The starting design is an antibody Fv, modelled against an H-type lectin domain-containing protein from Terfezia boudieri ATCC MYA-4762. It sits across a short helical turn and the strands on either side.

Starting design: VH: EVQLQESGPSLVKPSQTLSLTCSVTGDSVTSGAWSWIRKFPGNKLEYMGYILRSGQTNYHPSLKSRISITRDTSKNQHYLQLSSVTTEDTATYYCANHKYSYWGEGTLVTVSA VL: DIVLTQSPATLSVTPGDSVSLSCRASQSVTSYFHWYQQKSHESPRLLIKYATELVSGIPSRFSGSGSGTDFTLSINSVETEDFGMYFCQQRFSQNPTFGGGTKLEIK

Target: MSTGQEFSLSLKVDSGTWSTENVRDGHPVGKTEGRILFSQKFTSVPTVIVSLTSADVSKEFNFRLKVFASHVNLEGFTVHANSWADTKIHSCGVSWLAIGH

Numbering runs sequentially along each chain, and residues without a VH or VL label belong to the target. All structures and binding effects here are computed, and none has been measured.

VH Arg53 forms a salt bridge with Glu21, VH Gln56 hydrogen-bonds to Thr17, and VH Lys99 rests against Asp25. VL Tyr32 lies over Val23 and Glu33, while VL Arg91, Phe92 and Gln94, all in CDR-L3, hydrogen-bond to the target's backbone.

The first step is VL p.Phe92Ile. The phenylalanine covers Glu33, Gly34 and Arg35 and makes a main-chain hydrogen bond with Arg35. The binder bearing this mutation is predicted to perform like the starting design, which stays in place. The pose shifts, bringing isoleucine against Arg35 and Leu37. CDR-L3 loses backbone hydrogen bonds while VH Arg53 gains a salt bridge to Asp56, so gains and losses may cancel.

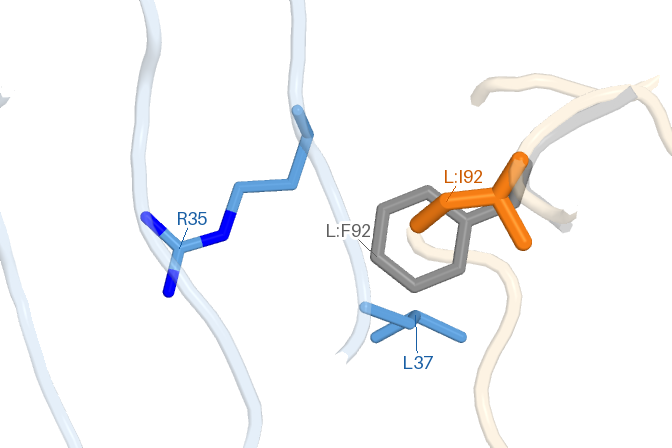
VL p.Phe92Ile near Arg35 and Leu37, with the old binder laid onto the new pose, the old side chain gray, the new one orange and target residues blue. Each close-up shows one of several predicted models, with close polar atoms joined by dashes; the text follows the consensus of the predictions, so the two can differ.

VH p.Asn58Tyr changes a CDR-H2 residue that has no consistent contact with the target. The predicted verdict on binding is favorable, and this becomes the best design so far. Tyrosine packs against Thr17 and Asn22 and hydrogen-bonds to Thr17 and the Trp18 backbone, while VH Arg53 picks up Asp56 and Ser91. A long ring with a polar tip seems to span a gap that asparagine leaves open.

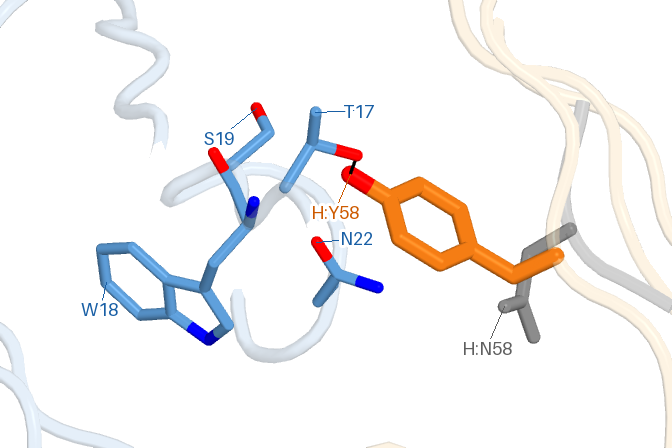
VH p.Asn58Tyr with Thr17, Trp18, Ser19 and Asn22.

VH p.Tyr58Thr replaces that ring, with its contacts to Thr17, Trp18 and Asn22. Computed scoring places it below the best design so far. Threonine makes no lasting contact, and VH Arg53 loses Ser91. The hydroxyl is still there, but probably on too short a side chain to reach.

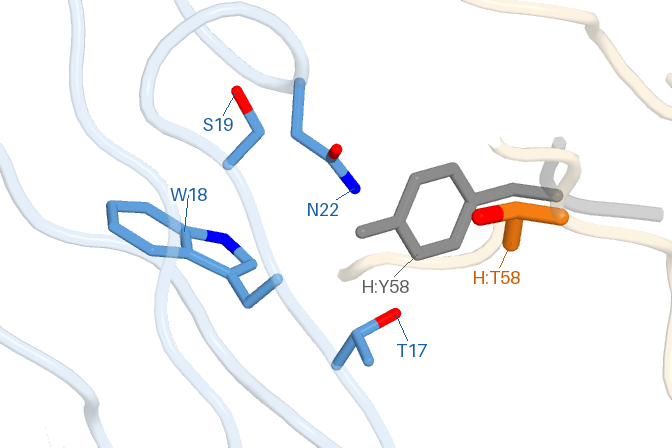
VH p.Tyr58Thr beside Thr17, Trp18, Ser19 and Asn22.

VH p.Arg53Gly removes the side chain that pairs with Glu21 and Asp56 and hydrogen-bonds to Ser91. This binder is predicted to underperform the best design so far. Glycine offers no stable contact, and VH Tyr58 comes off Asn22. The likely cost is leaving an acidic patch without its positive partner.

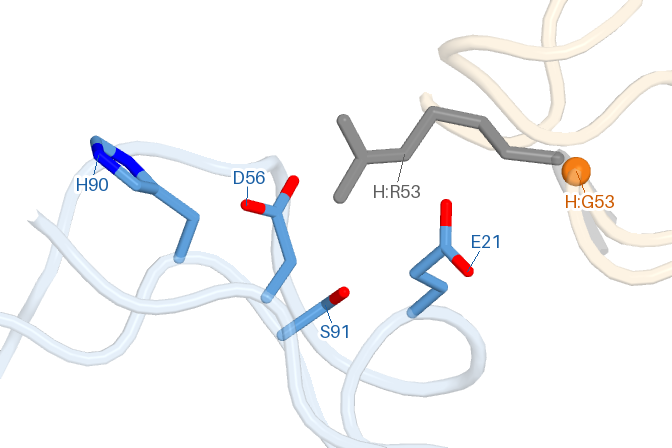
VH p.Arg53Gly with Glu21, Asp56, His90 and Ser91.

VL p.Tyr32Phe takes the hydroxyl off a CDR-L1 ring that touches Val23 and Glu33 and hydrogen-bonds to the Glu33 backbone. The modelled effect on binding is unfavorable. Phenylalanine keeps only Val23, which suggests that the hydroxyl is what ties the ring to the strand.

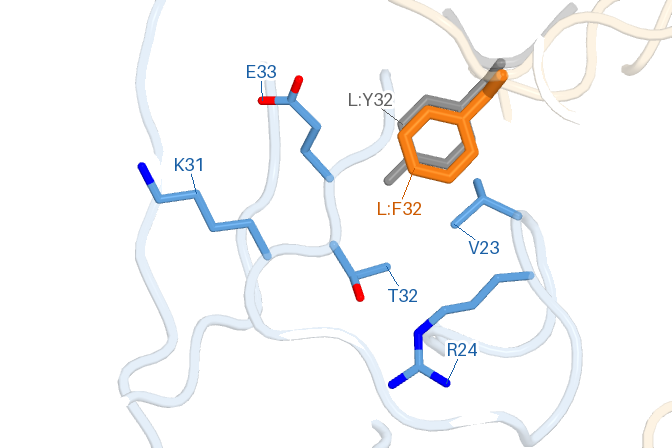
VL p.Tyr32Phe among Val23, Arg24, Lys31, Thr32 and Glu33.

VH p.Arg53Asp reverses the charge of the residue engaging Glu21, Asp56 and Ser91. The prediction puts it below the best design so far. Aspartate sits close to the equally negative Glu21, and VH Tyr58 loses its Trp18 and Asn22 contacts. Repulsion may contribute, though glycine shows that losing the arginine is costly even without it.

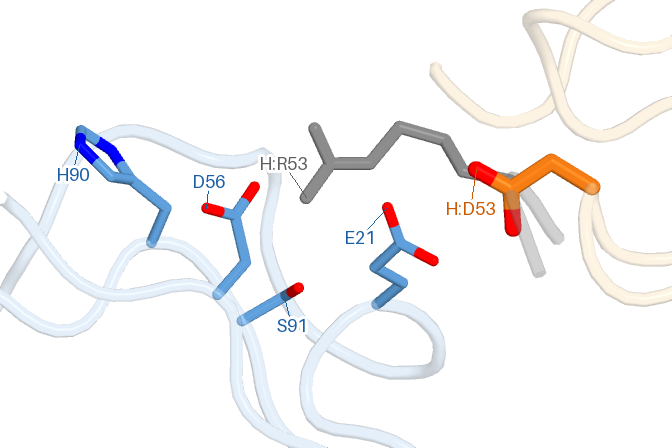
VH p.Arg53Asp with Glu21, Asp56, His90 and Ser91.

VL p.Phe92Asp puts a small acid in place of the ring lying along Glu33, Gly34 and Arg35. The resulting binder is predicted to fall far short of the best design so far. No reliable pose emerges, so there are no contacts to read. Losing a hydrophobic surface and bringing a negative charge toward Glu33 are both plausible causes.

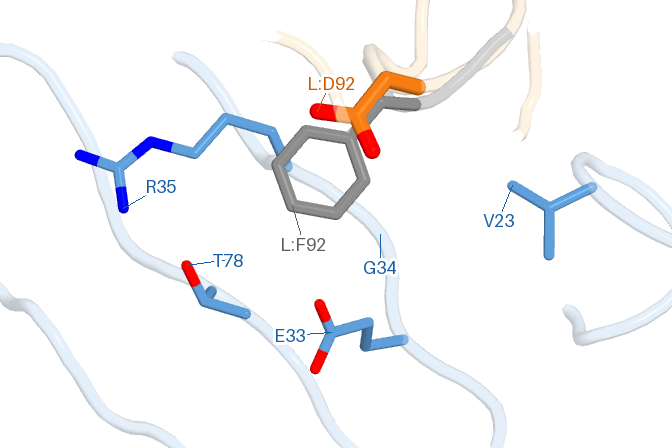
VL p.Phe92Asp with Val23, Glu33, Gly34, Arg35 and Thr78.

VL p.Gln94His alters a residue that hydrogen-bonds to the Thr17 backbone, packs against Trp18 and Ile36, and pairs main chain to main chain with Arg35. Here the computed verdict is strongly unfavorable. Histidine bonds to the Arg35 backbone and touches Ile36 and Leu37, but gives up Thr17 and Trp18. VH Tyr50 and Tyr58 also come off Asn22, and VH Arg53 off Ser91. Glutamine's flexible amide appears to link the two strands in a way the ring cannot.

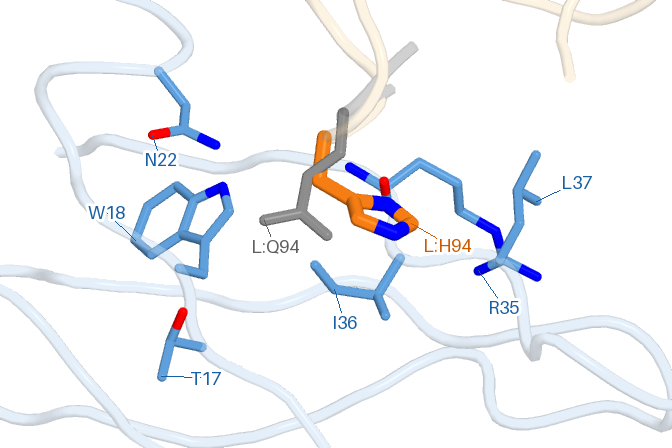
VL p.Gln94His with Thr17, Trp18, Asn22, Arg35, Ile36 and Leu37.

VH p.Tyr58Arg exchanges the tyrosine on Thr17, Trp18 and Asn22 for a long, charged side chain. Its predicted binding ranks below the best design so far. Arginine finds no settled partner, and VH Arg53 loses Asp56 and Ser91, although VL Tyr50 gains Arg24. Length alone seems insufficient, and the rigid ring probably matters too.

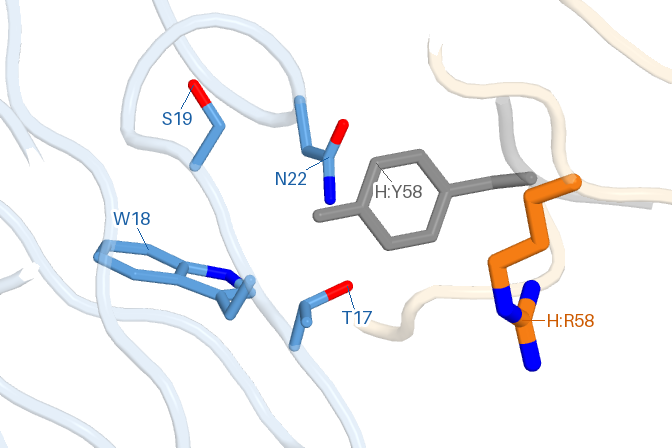
VH p.Tyr58Arg near Thr17, Trp18, Ser19 and Asn22.

VL p.Gln94Trp puts an indole where glutamine reaches Thr17, Trp18, Arg35 and Ile36. The binder carrying it is expected to underperform the best design so far. Tryptophan keeps the Arg35 main-chain bond and Ile36 packing but, like histidine, misses Thr17 and Trp18. That shared loss again points to the value of the amide.

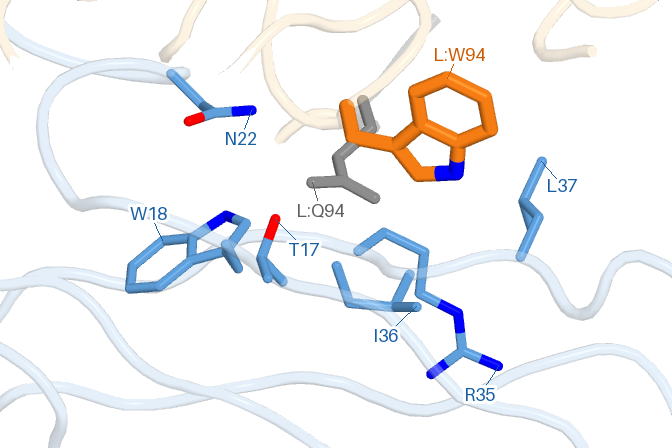
VL p.Gln94Trp with Thr17, Trp18, Asn22, Arg35, Ile36 and Leu37.

VL p.Thr30Ser trims a methyl group from a CDR-L1 residue that only grazes Glu33. The modelled verdict is favorable, and the mutation joins VH Tyr58 in the best design so far. Serine hydrogen-bonds to Glu33, though VH Tyr58 loses its bond to the Trp18 backbone. Without the branch, the hydroxyl is presumably freer to face the glutamate.

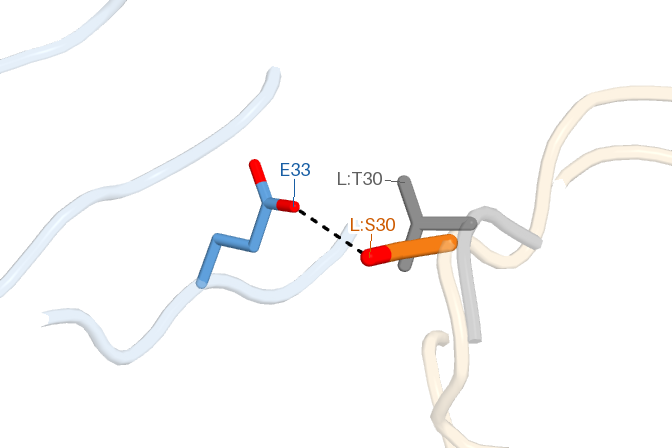
VL p.Thr30Ser next to Glu33.

VL p.Phe92Leu swaps the aromatic ring over Glu33, Gly34 and Arg35 for an aliphatic group. Computed scoring places it far below the best design so far. Leucine keeps the same packing partners and main-chain bond, but VL Ser30 loses its hydrogen bond to Glu33. These contacts do not explain so large a drop, especially as isoleucine is tolerated in the starting background, albeit in a shifted pose.

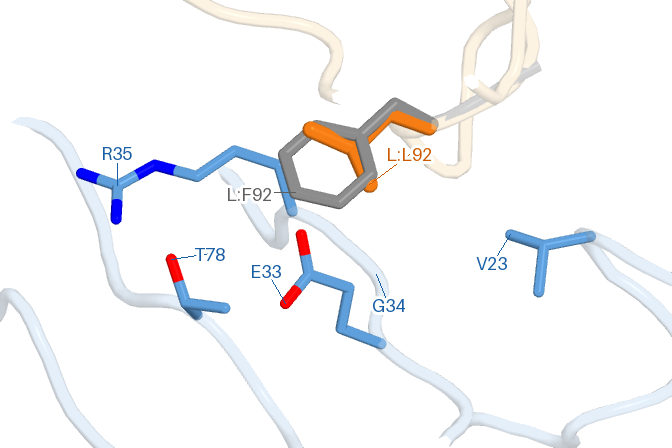
VL p.Phe92Leu with Val23, Glu33, Gly34, Arg35 and Thr78.

VH p.Leu52Glu introduces a charge where leucine rests against Glu21. This binder is predicted to do far worse than the best design so far. The glutamate hydrogen-bonds to Ser19 but lies close to the like charge of Glu21. New bonds to Glu21 and Asn22 appear elsewhere, while VH Tyr50 loses its bond to Asn22 and VH Tyr58 lets go of Thr17 and Asn22. Repulsion and disturbed neighbors probably both count.

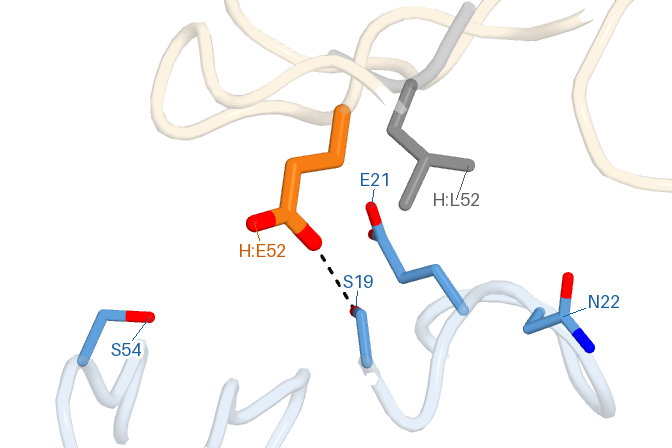
VH p.Leu52Glu with Ser19, Glu21, Asn22 and Ser54.

VH p.Leu52Lys gives the same leucine, packed against Glu21, a positive charge instead. The predicted effect is strongly unfavorable. Lysine hydrogen-bonds to Thr17 rather than pairing with Glu21, and the same VH tyrosines lose contacts. Since both charges fare badly, the position seems to need nonpolar packing that leaves those rings undisturbed.

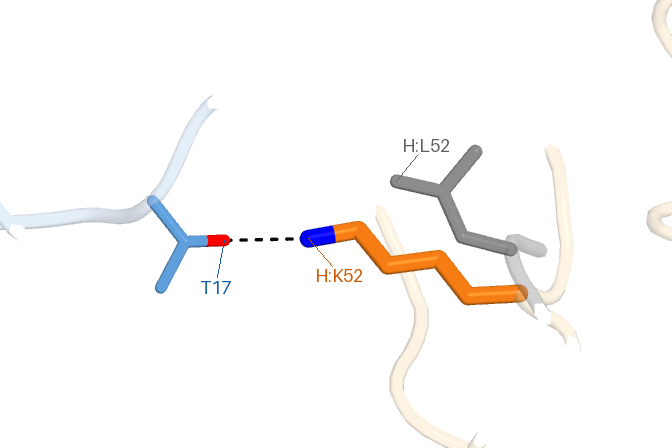
VH p.Leu52Lys near Thr17, with the old binder laid onto the new pose.

VL p.Ser93Thr adds a methyl group to a residue that just brushes Arg35. The calculation places it above the best design so far, and it is carried forward. Threonine packs against Arg35, although VL Gln94 loses its main-chain bond to that residue. The added surface against the arginine apparently outweighs the loss.

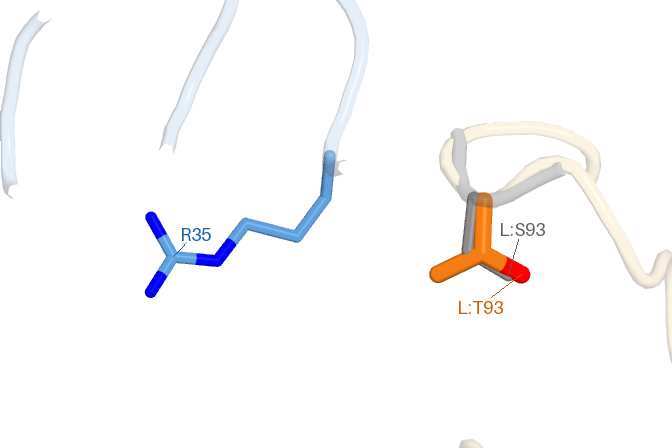
VL p.Ser93Thr next to Arg35.

VH p.Leu52Met keeps the residue against Glu21 nonpolar but makes it longer and unbranched. The binder with methionine is predicted to underperform the best design so far. The side chain only skims Ser19 and Glu21, and VH Tyr58 comes off Asn22, as it does with both charged variants. Leucine's compact shape seems to matter along with its hydrophobicity.

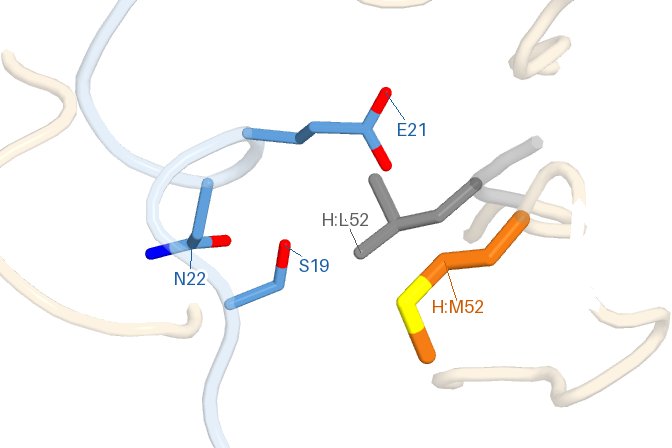
VH p.Leu52Met with Ser19, Glu21 and Asn22.

VH p.Lys99Glu reverses the charge of the CDR-H3 residue lying against Asp25. The computed verdict is neutral, and lysine is retained. Glutamate packs against Asp25 too, suggesting that this contact depends little on charge.

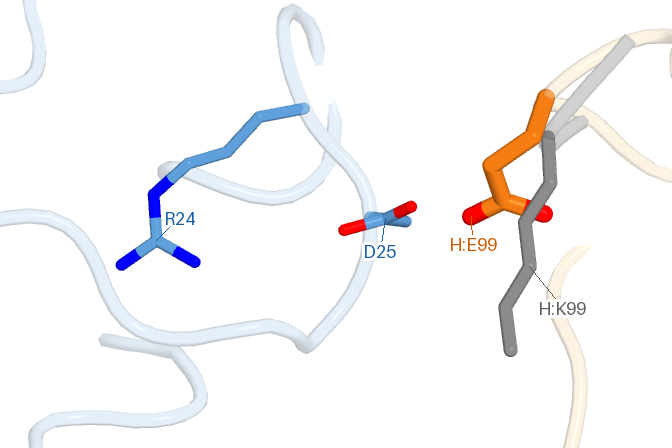
VH p.Lys99Glu with Arg24 and Asp25.

The best design overall carries VH p.Asn58Tyr, VL p.Thr30Ser and VL p.Ser93Thr. It has a confidently modelled interface and is predicted to bind far better than the start.

Final design: VH: EVQLQESGPSLVKPSQTLSLTCSVTGDSVTSGAWSWIRKFPGNKLEYMGYILRSGQTYYHPSLKSRISITRDTSKNQHYLQLSSVTTEDTATYYCANHKYSYWGEGTLVTVSA VL: DIVLTQSPATLSVTPGDSVSLSCRASQSVSSYFHWYQQKSHESPRLLIKYATELVSGIPSRFSGSGSGTDFTLSINSVETEDFGMYFCQQRFTQNPTFGGGTKLEIK

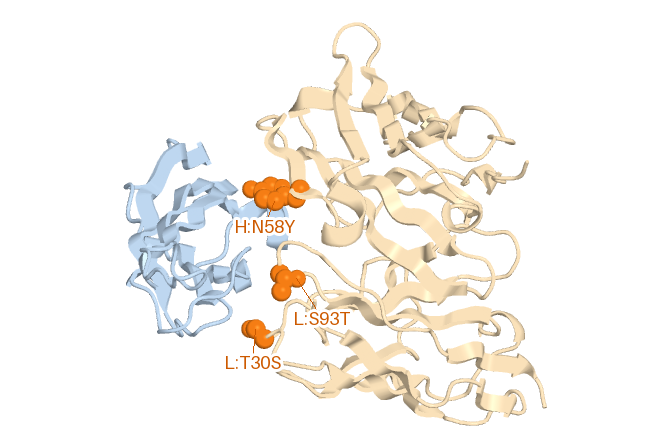
The whole final complex, with the target pale blue, the binder pale orange and the side chains that differ from the start as orange spheres.

On the VH side, the predictions favor arginine at 53 for the acidic Glu21 and Asp56, compact leucine at 52 against Glu21, and tyrosine at 58 reaching Thr17 and Asn22, with VH Tyr50 also on Asn22. They argue against removing or reversing the charge at VH 53, putting either charge or methionine at VH 52, and using a short or flexible side chain at VH 58. VH 99 accepts lysine or glutamate.

On the VL side, they favor hydroxyls for Glu33, with serine at 30 and tyrosine at 32 bonding to its backbone. Phenylalanine at 92 covers the strand from Glu33 to Arg35, threonine at 93 packs against Arg35, and glutamine at 94 reaches across to the Thr17 backbone. The changes to avoid are phenylalanine at VL 32, aspartate or leucine at VL 92, and histidine or tryptophan at VL 94. In these models the target rewards close fit and well-placed polar groups, and even a single methyl or hydroxyl can change the outcome.